# Nanobody variants against a Spodoptera lipid-recognition protein

The target is the MD-2-related lipid-recognition domain-containing protein from Spodoptera.

Target sequence: MLRVVAYVCALLALAHGQTTNVQSCTFHNGPLPINTYIEGCVNPPCVFPLRQDPVINIKFRAPHAVQRMTSFATAFLFVAIPYPLGEAAQTCNYLANSSCPLDEGEVVQYSLNMFIESTIPAGVSLPIEFRIVDDNNNALVCLRVPITTAAPLSSDMLAGSASGV

Starting nanobody and first reference, numbered sequentially along the chain: QLQLVESGGGLVQAGGSLRLSCTASGSAYRMGWFRQGPGKEREFVASIDVKDGETYYVDSVKGRFTISRDNAKNTLYLQMNSLKSEDTAVYYCAAYVLGRGSKGWHWGKGTRVTVSS

In silico complex, binder last:
Amino acid sequence: MLRVVAYVCALLALAHGQTTNVQSCTFHNGPLPINTYIEGCVNPPCVFPLRQDPVINIKFRAPHAVQRMTSFATAFLFVAIPYPLGEAAQTCNYLANSSCPLDEGEVVQYSLNMFIESTIPAGVSLPIEFRIVDDNNNALVCLRVPITTAAPLSSDMLAGSASGV
Amino acid sequence: QLQLVESGGGLVQAGGSLRLSCTASGSAYRMGWFRQGPGKEREFVASIDVKDGETYYVDSVKGRFTISRDNAKNTLYLQMNSLKSEDTAVYYCAAYVLGRGSKGWHWGKGTRVTVSS
Repeated sequence: MLRVVAYVCALLALAHGQTTNVQSCTFHNGPLPINTYIEGCVNPPCVFPLRQDPVINIKFRAPHAVQRMTSFATAFLFVAIPYPLGEAAQTCNYLANSSCPLDEGEVVQYSLNMFIESTIPAGVSLPIEFRIVDDNNNALVCLRVPITTAAPLSSDMLAGSASGV
Repeated sequence: QLQLVESGGGLVQAGGSLRLSCTASGSAYRMGWFRQGPGKEREFVASIDVKDGETYYVDSVKGRFTISRDNAKNTLYLQMNSLKSEDTAVYYCAAYVLGRGSKGWHWGKGTRVTVSS
């Protein structure tokens, strides 16, 4: 039993791509990215602890030449609520594998570090839509993902993480 | 606090090779190389994912440059073969750092590569 479980886990690790099972946008327009990976989340709802910075990785193909891009997040709690991304909204500065301007057909990975403000209630389940637009407001990417907010990490959990010595 | 120290730059004839090294102190989500040619903006050259080793290259260097990393030494390498005059630039070691306030790419001081014809 234990050896079989270890073998299966090793096989899954070798074959596993880093992918979060996200949905097409329903409120905004835009194509799904090639891949989305929200760290720590394979099957939504993804847990977003307050006062933490979940990492959202979005891999997409530029459908045309792009000079600049802006990223948006929208939370849906009865109504559409824009969620400001701060500096990370400047998409070109947060590409892991390229620099703007982009050529048509170029495949890029945007890594978004999204701080979850403590003014948001914990324990709430809601979808978020993430989208990227160019200077002409063309939607380059749109994805929708259910999330659940969670209480901020306790000092015991933070101490354990920080003391990983 | 992340520190990046590049080495290995120099003068080389076209068709030649150079190997750049970068020693990093601290953790990064991804490491890479950027370059800035005379009168140009800094551009992406190559990157490698720290966790799974996935690599990306700008088209102009594919097949000629190889990025690699020695995890034990926390050292990043760029093997540059079949060098062209267009490769003349200051090469910056780069680390993509995550954290509160979203840090993005951090750069070293750079190492100069000059390819003479």

All structures and binding effects here are computed predictions, untested by experiment.

## 1. Position 56

Q: What happens with the replacement Y56->K, at the edge of the nanobody's CDR2?

A: Binding is predicted to weaken greatly, so the reference stays. Y56 rests against target N97, while the candidate cannot be placed reliably on the target. A flexible, charged lysine is probably a poor substitute for the ring's flat surface.

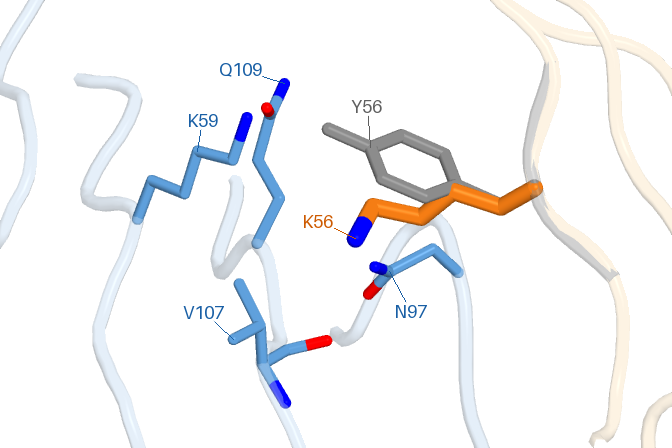
Y56->K laid onto the reference pose near target K59, N97, V107 and Q109, with the old side chain gray, the new one orange and target residues blue. Only one of the repeated predictions is pictured each time, with dashes for its possible hydrogen bonds; a bond that most other predictions lack is treated as absent in the text.

## 2. Position 99

Q: How does G99->Y, in CDR3, fare?

A: This candidate is expected to be a much weaker binder. G99 only grazes target D53 and N113, and tyrosine yields no dependable complex. The loop may need glycine's small size or backbone freedom.

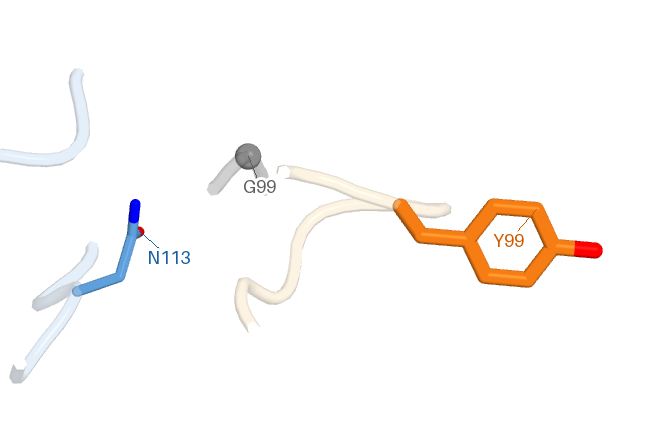
G99->Y laid onto the reference pose beside target N113.

## 3. Positions 30 and 99

Q: What about R30->S in CDR1, together with G99->R?

A: Predicted affinity is far lower, and the binding geometry is uncertain. Serine shortens a side chain that lay against target A96, while arginine adds bulk near target D53 and N113. Either could contribute.

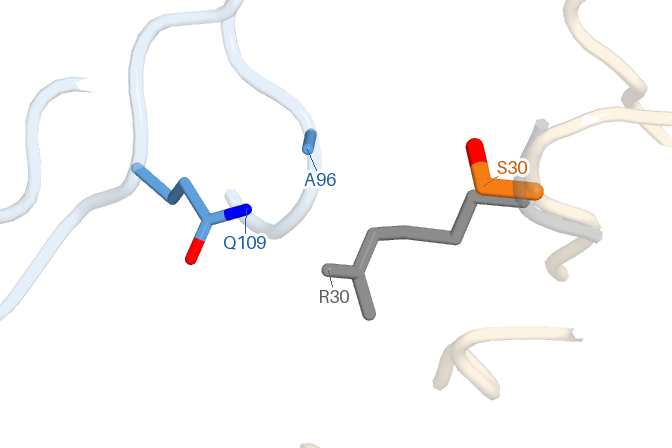
R30->S laid onto the reference pose near target A96 and Q109.

## 4. Positions 98 and 100

Q: Suppose two CDR3 side chains shrink, through L98->A and R100->S?

A: The modelled interface deteriorates sharply. In the reference, L98 meets target V55 and R100 leans on target F115. Both replacements remove nonpolar surface, which may explain why no clear binding mode emerges, though their effects cannot be separated.

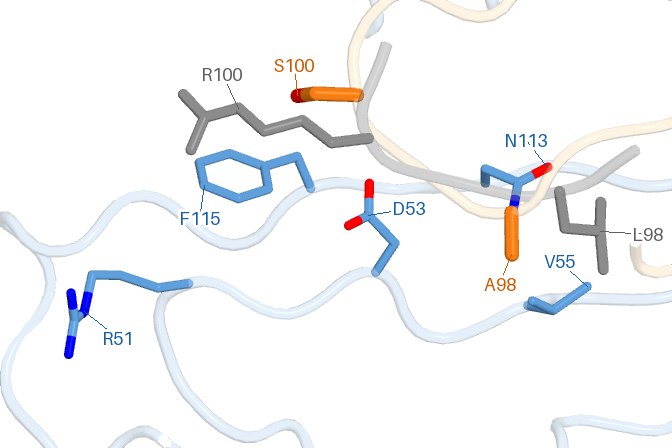
L98->A and R100->S with target R51, D53, V55, N113 and F115.

## 5. Position 99

Q: What does G99->R do alone?

A: It is predicted to weaken binding. Despite the nearby negative charge of target D53, arginine gives no trustworthy placement, again suggesting a need for glycine's compactness or flexibility. The loss is smaller than in candidate 3, so R30->S probably added harm there.

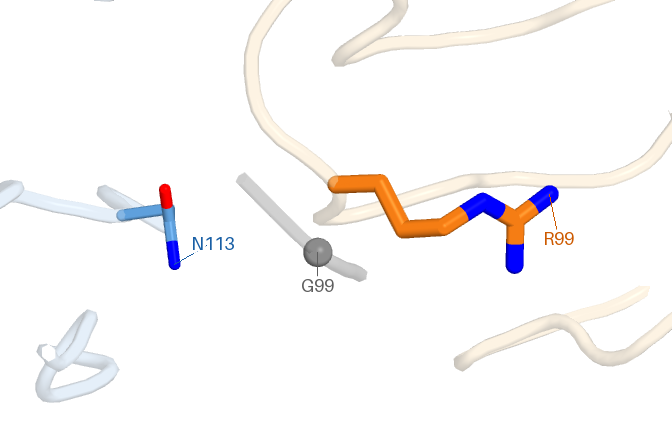
G99->R beside target N113.

## 6. Positions 51 and 101

Q: How do K51->T in CDR2 and G101->T in CDR3 compare with the reference?

A: The pair is predicted to be damaging, and the complex becomes uncertain. Neither original residue touches the target consistently, so contacts do not explain this. A branched threonine in place of glycine might restrict the loop's shape.

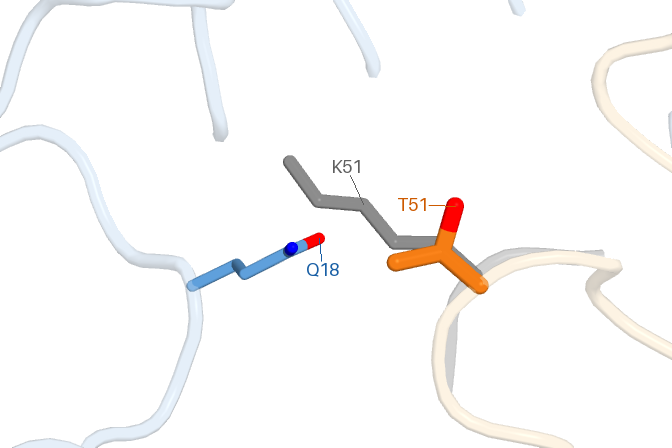
K51->T laid onto the reference pose near target Q18.

## 7. Positions 99 and 100

Q: What follows from combining G99->N with R100->Y?

A: Predicted affinity drops steeply, with no reliable arrangement of the partners. Asparagine adds a side chain near target D53 and N113, and tyrosine replaces the arginine against target F115. Losing glycine is a plausible cause, but it is not isolated here.

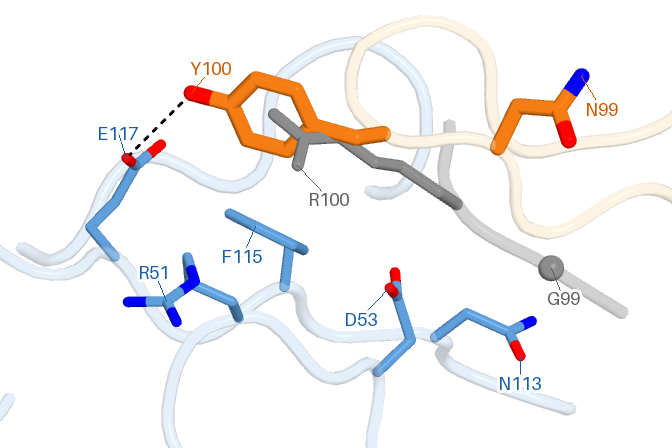
G99->N and R100->Y with target R51, D53, N113, F115 and E117.

## 8. Positions 29 and 30

Q: What is the effect of Y29->F and R30->K, two chemically conservative replacements in CDR1?

A: Together they are predicted to weaken binding greatly. Y29 lies against target E39 and N57 and hydrogen-bonds to both, while R30 contacts target A96. Phenylalanine lacks the hydroxyl and lysine the flat guanidinium group, but with the candidate's placement unresolved, neither can be singled out.

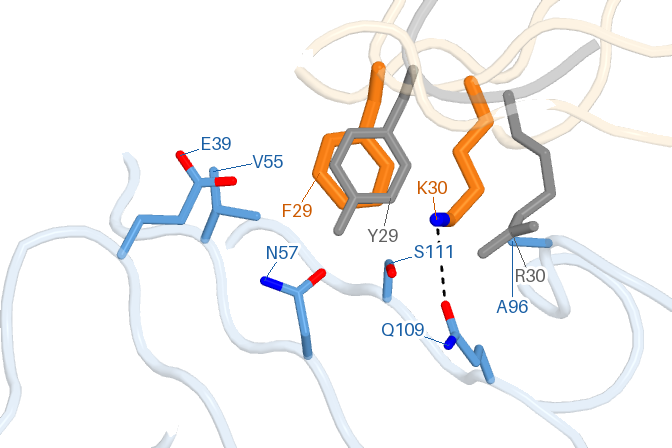
Y29->F and R30->K with target E39, V55, N57, A96, Q109 and S111.

## 9. Positions 56 and 98

Q: Where does Y56->L with L98->T leave the nanobody?

A: It is expected to be a far weaker binder, with no well-defined pose. Leucine removes the aromatic face beside target N97, and threonine offers less hydrophobic surface to target V55. One or both contacts may suffer.

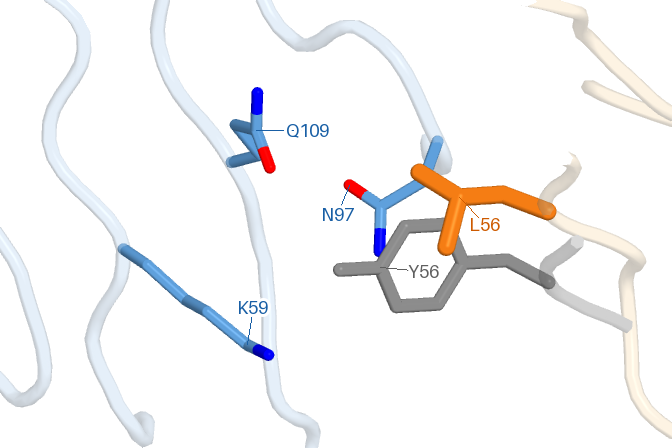
Y56->L with target K59, N97 and Q109.

## 10. Position 55

Q: What happens with T55->I in CDR2?

A: It is predicted to strengthen binding greatly, and this candidate becomes the reference. Neither threonine nor isoleucine keeps a contact with the target, so direct interactions do not explain the gain. Isoleucine might steady the segment that carries neighbouring Y56.

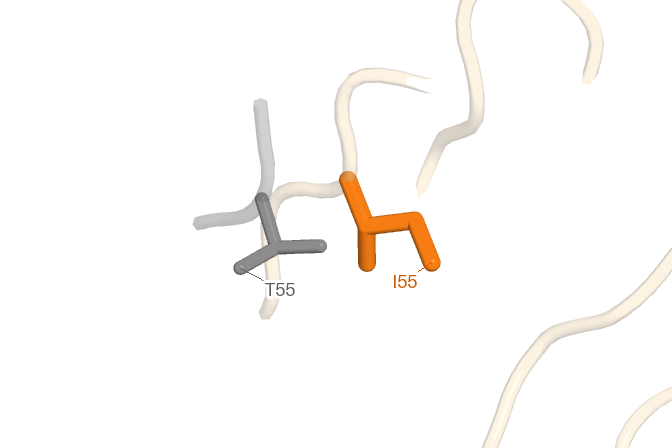
T55->I, with no target residue close enough to be drawn.

## 11. Position 29

Q: With I55 in place, how does Y29->D fare?

A: The modelled interface improves markedly, and the new reference carries both I55 and D29. Y29 touched and hydrogen-bonded to target E39, whereas aspartate has no lasting target contact.

Elsewhere, Y56 gains contact with target A96, R100 gains a backbone hydrogen bond to target D53, and W105 pairs backbone to backbone with target N93. Removing the ring may let the nanobody settle into a better overall fit, outweighing the lost bond.

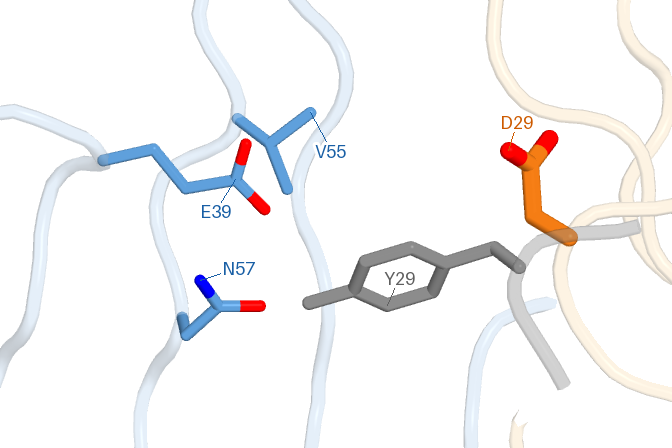
Y29->D with target E39, V55 and N57.

## 12. Positions 100 and 102

Q: What about R100->Y with S102->R, both in CDR3?

A: Predicted affinity is lower, so the reference holds. Y100 retains the contact with target F115 and the backbone hydrogen bond to target D53, and R102 retains the backbone bond to target Y94. W105 even gains contact with target A96, so the contacts leave this decline unexplained.

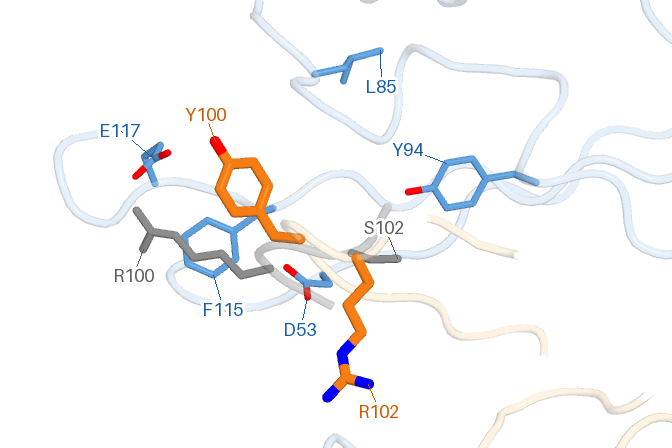
R100->Y and S102->R with target D53, L85, Y94, F115 and E117.

## 13. Position 102

Q: How does the single replacement S102->I compare?

A: This candidate is expected to be a weaker binder. The backbone hydrogen bond to target Y94 disappears, and isoleucine finds no consistent contact instead. Its branched side chain may disfavor the loop shape that presents this bond.

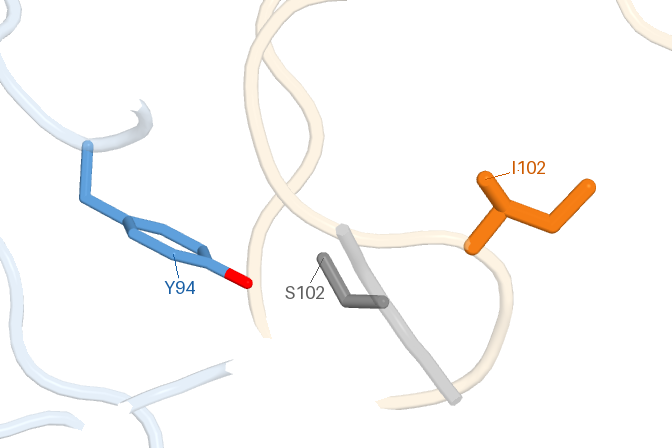
S102->I beside target Y94.

## 14. Position 56

Q: What does Y56->Q do to the current reference?

A: It is predicted to be severely damaging. Y56 now spans target A96, N97 and Q109, while glutamine gives no convincing complex. As with lysine, a flexible polar side chain seems unable to stand in for the broad ring.

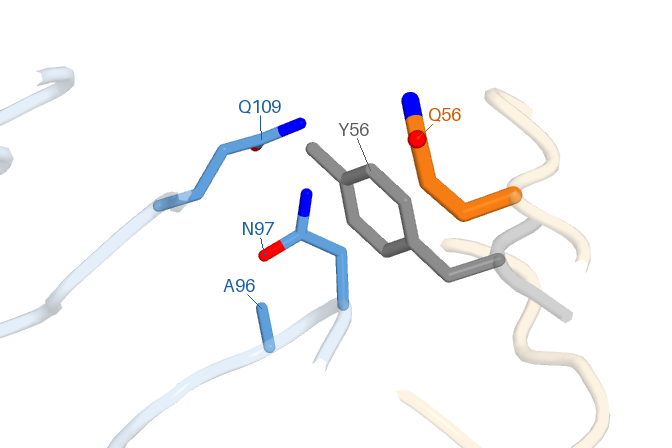
Y56->Q with target A96, N97 and Q109.

## 15. Position 103

Q: Suppose CDR3 takes an aromatic residue through K103->F?

A: The modelled interface deteriorates greatly. Lysine lies against target E87, plausibly helped by their opposite charges. Phenylalanine touches target E87, A88 and Y94, but backbone hydrogen bonds vanish between G99 and target N113, S102 and target Y94, and W105 and target N93. The ring may gain its contacts by displacing the loop.

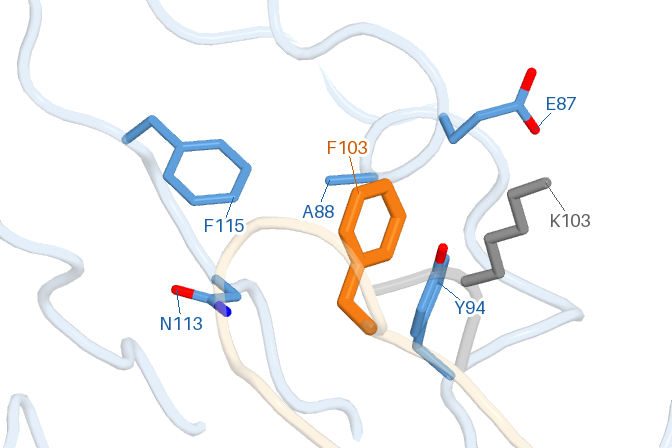
K103->F, with the old binder laid onto the new pose, near target E87, A88, Y94, N113 and F115.

## 16. Positions 96 and 97

Q: What follows from Y96->L and V97->H, near the start of CDR3?

A: The pair is predicted to be advantageous and joins the reference. L96 still rests against target Y94, though it loses tyrosine's hydrogen bond to that residue's backbone. H97 brushes target Y94, where V97 had no regular contact. The fit around this ring may improve, but neither replacement can be credited alone.

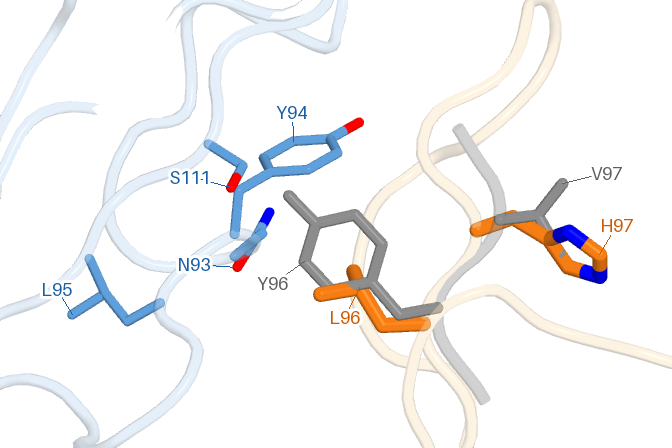
Y96->L and V97->H with target N93, Y94, L95 and S111.

## What this target wants from a binder

Candidate 16 is the best overall. It carries Y29->D, T55->I, Y96->L and V97->H, and its predicted affinity is far higher than the starting nanobody's.

Final sequence: QLQLVESGGGLVQAGGSLRLSCTASGSADRMGWFRQGPGKEREFVASIDVKDGEIYYVDSVKGRFTISRDNAKNTLYLQMNSLKSEDTAVYYCAALHLGRGSKGWHWGKGTRVTVSS

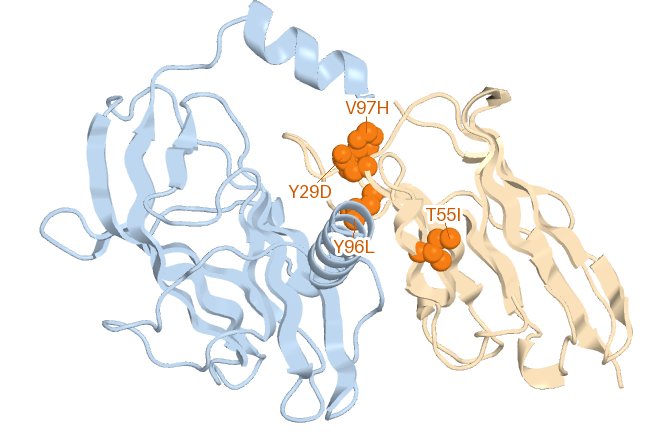
The whole final complex, with the target pale blue, the binder pale orange and side chains that differ from the start as orange spheres.

The predictions favor a binder that grips the target stretch from N93 to S99. Binder R30, F44 and Y56 gather around target A96, with both rings also covering target N97. S47 hydrogen-bonds to the backbone of target A96, and F44 makes a backbone bond to target S99. An aromatic ring appears preferred at 56, and arginine is the safest choice at 30, although it was only replaced in pairs.

In CDR3, the models favor leucines at 96 and 98 against target Y94 and S111 respectively, R100 against target F115, and K103 beside target E87. Hydrogen bonds involving the backbone tie L98 to target N113, S102 and G104 to target Y94, and W105 to target N93 and L95. Glycine at 99 and a small serine at 102 probably preserve that geometry. Isoleucine at 55 and aspartate at 29 are favored even without steady target contacts.

The predictions argue against removing the ring at 56, adding a side chain at 99, enlarging 102 or putting phenylalanine at 103. Extra local contact seems a poor trade when it costs the loop its backbone hydrogen bonds.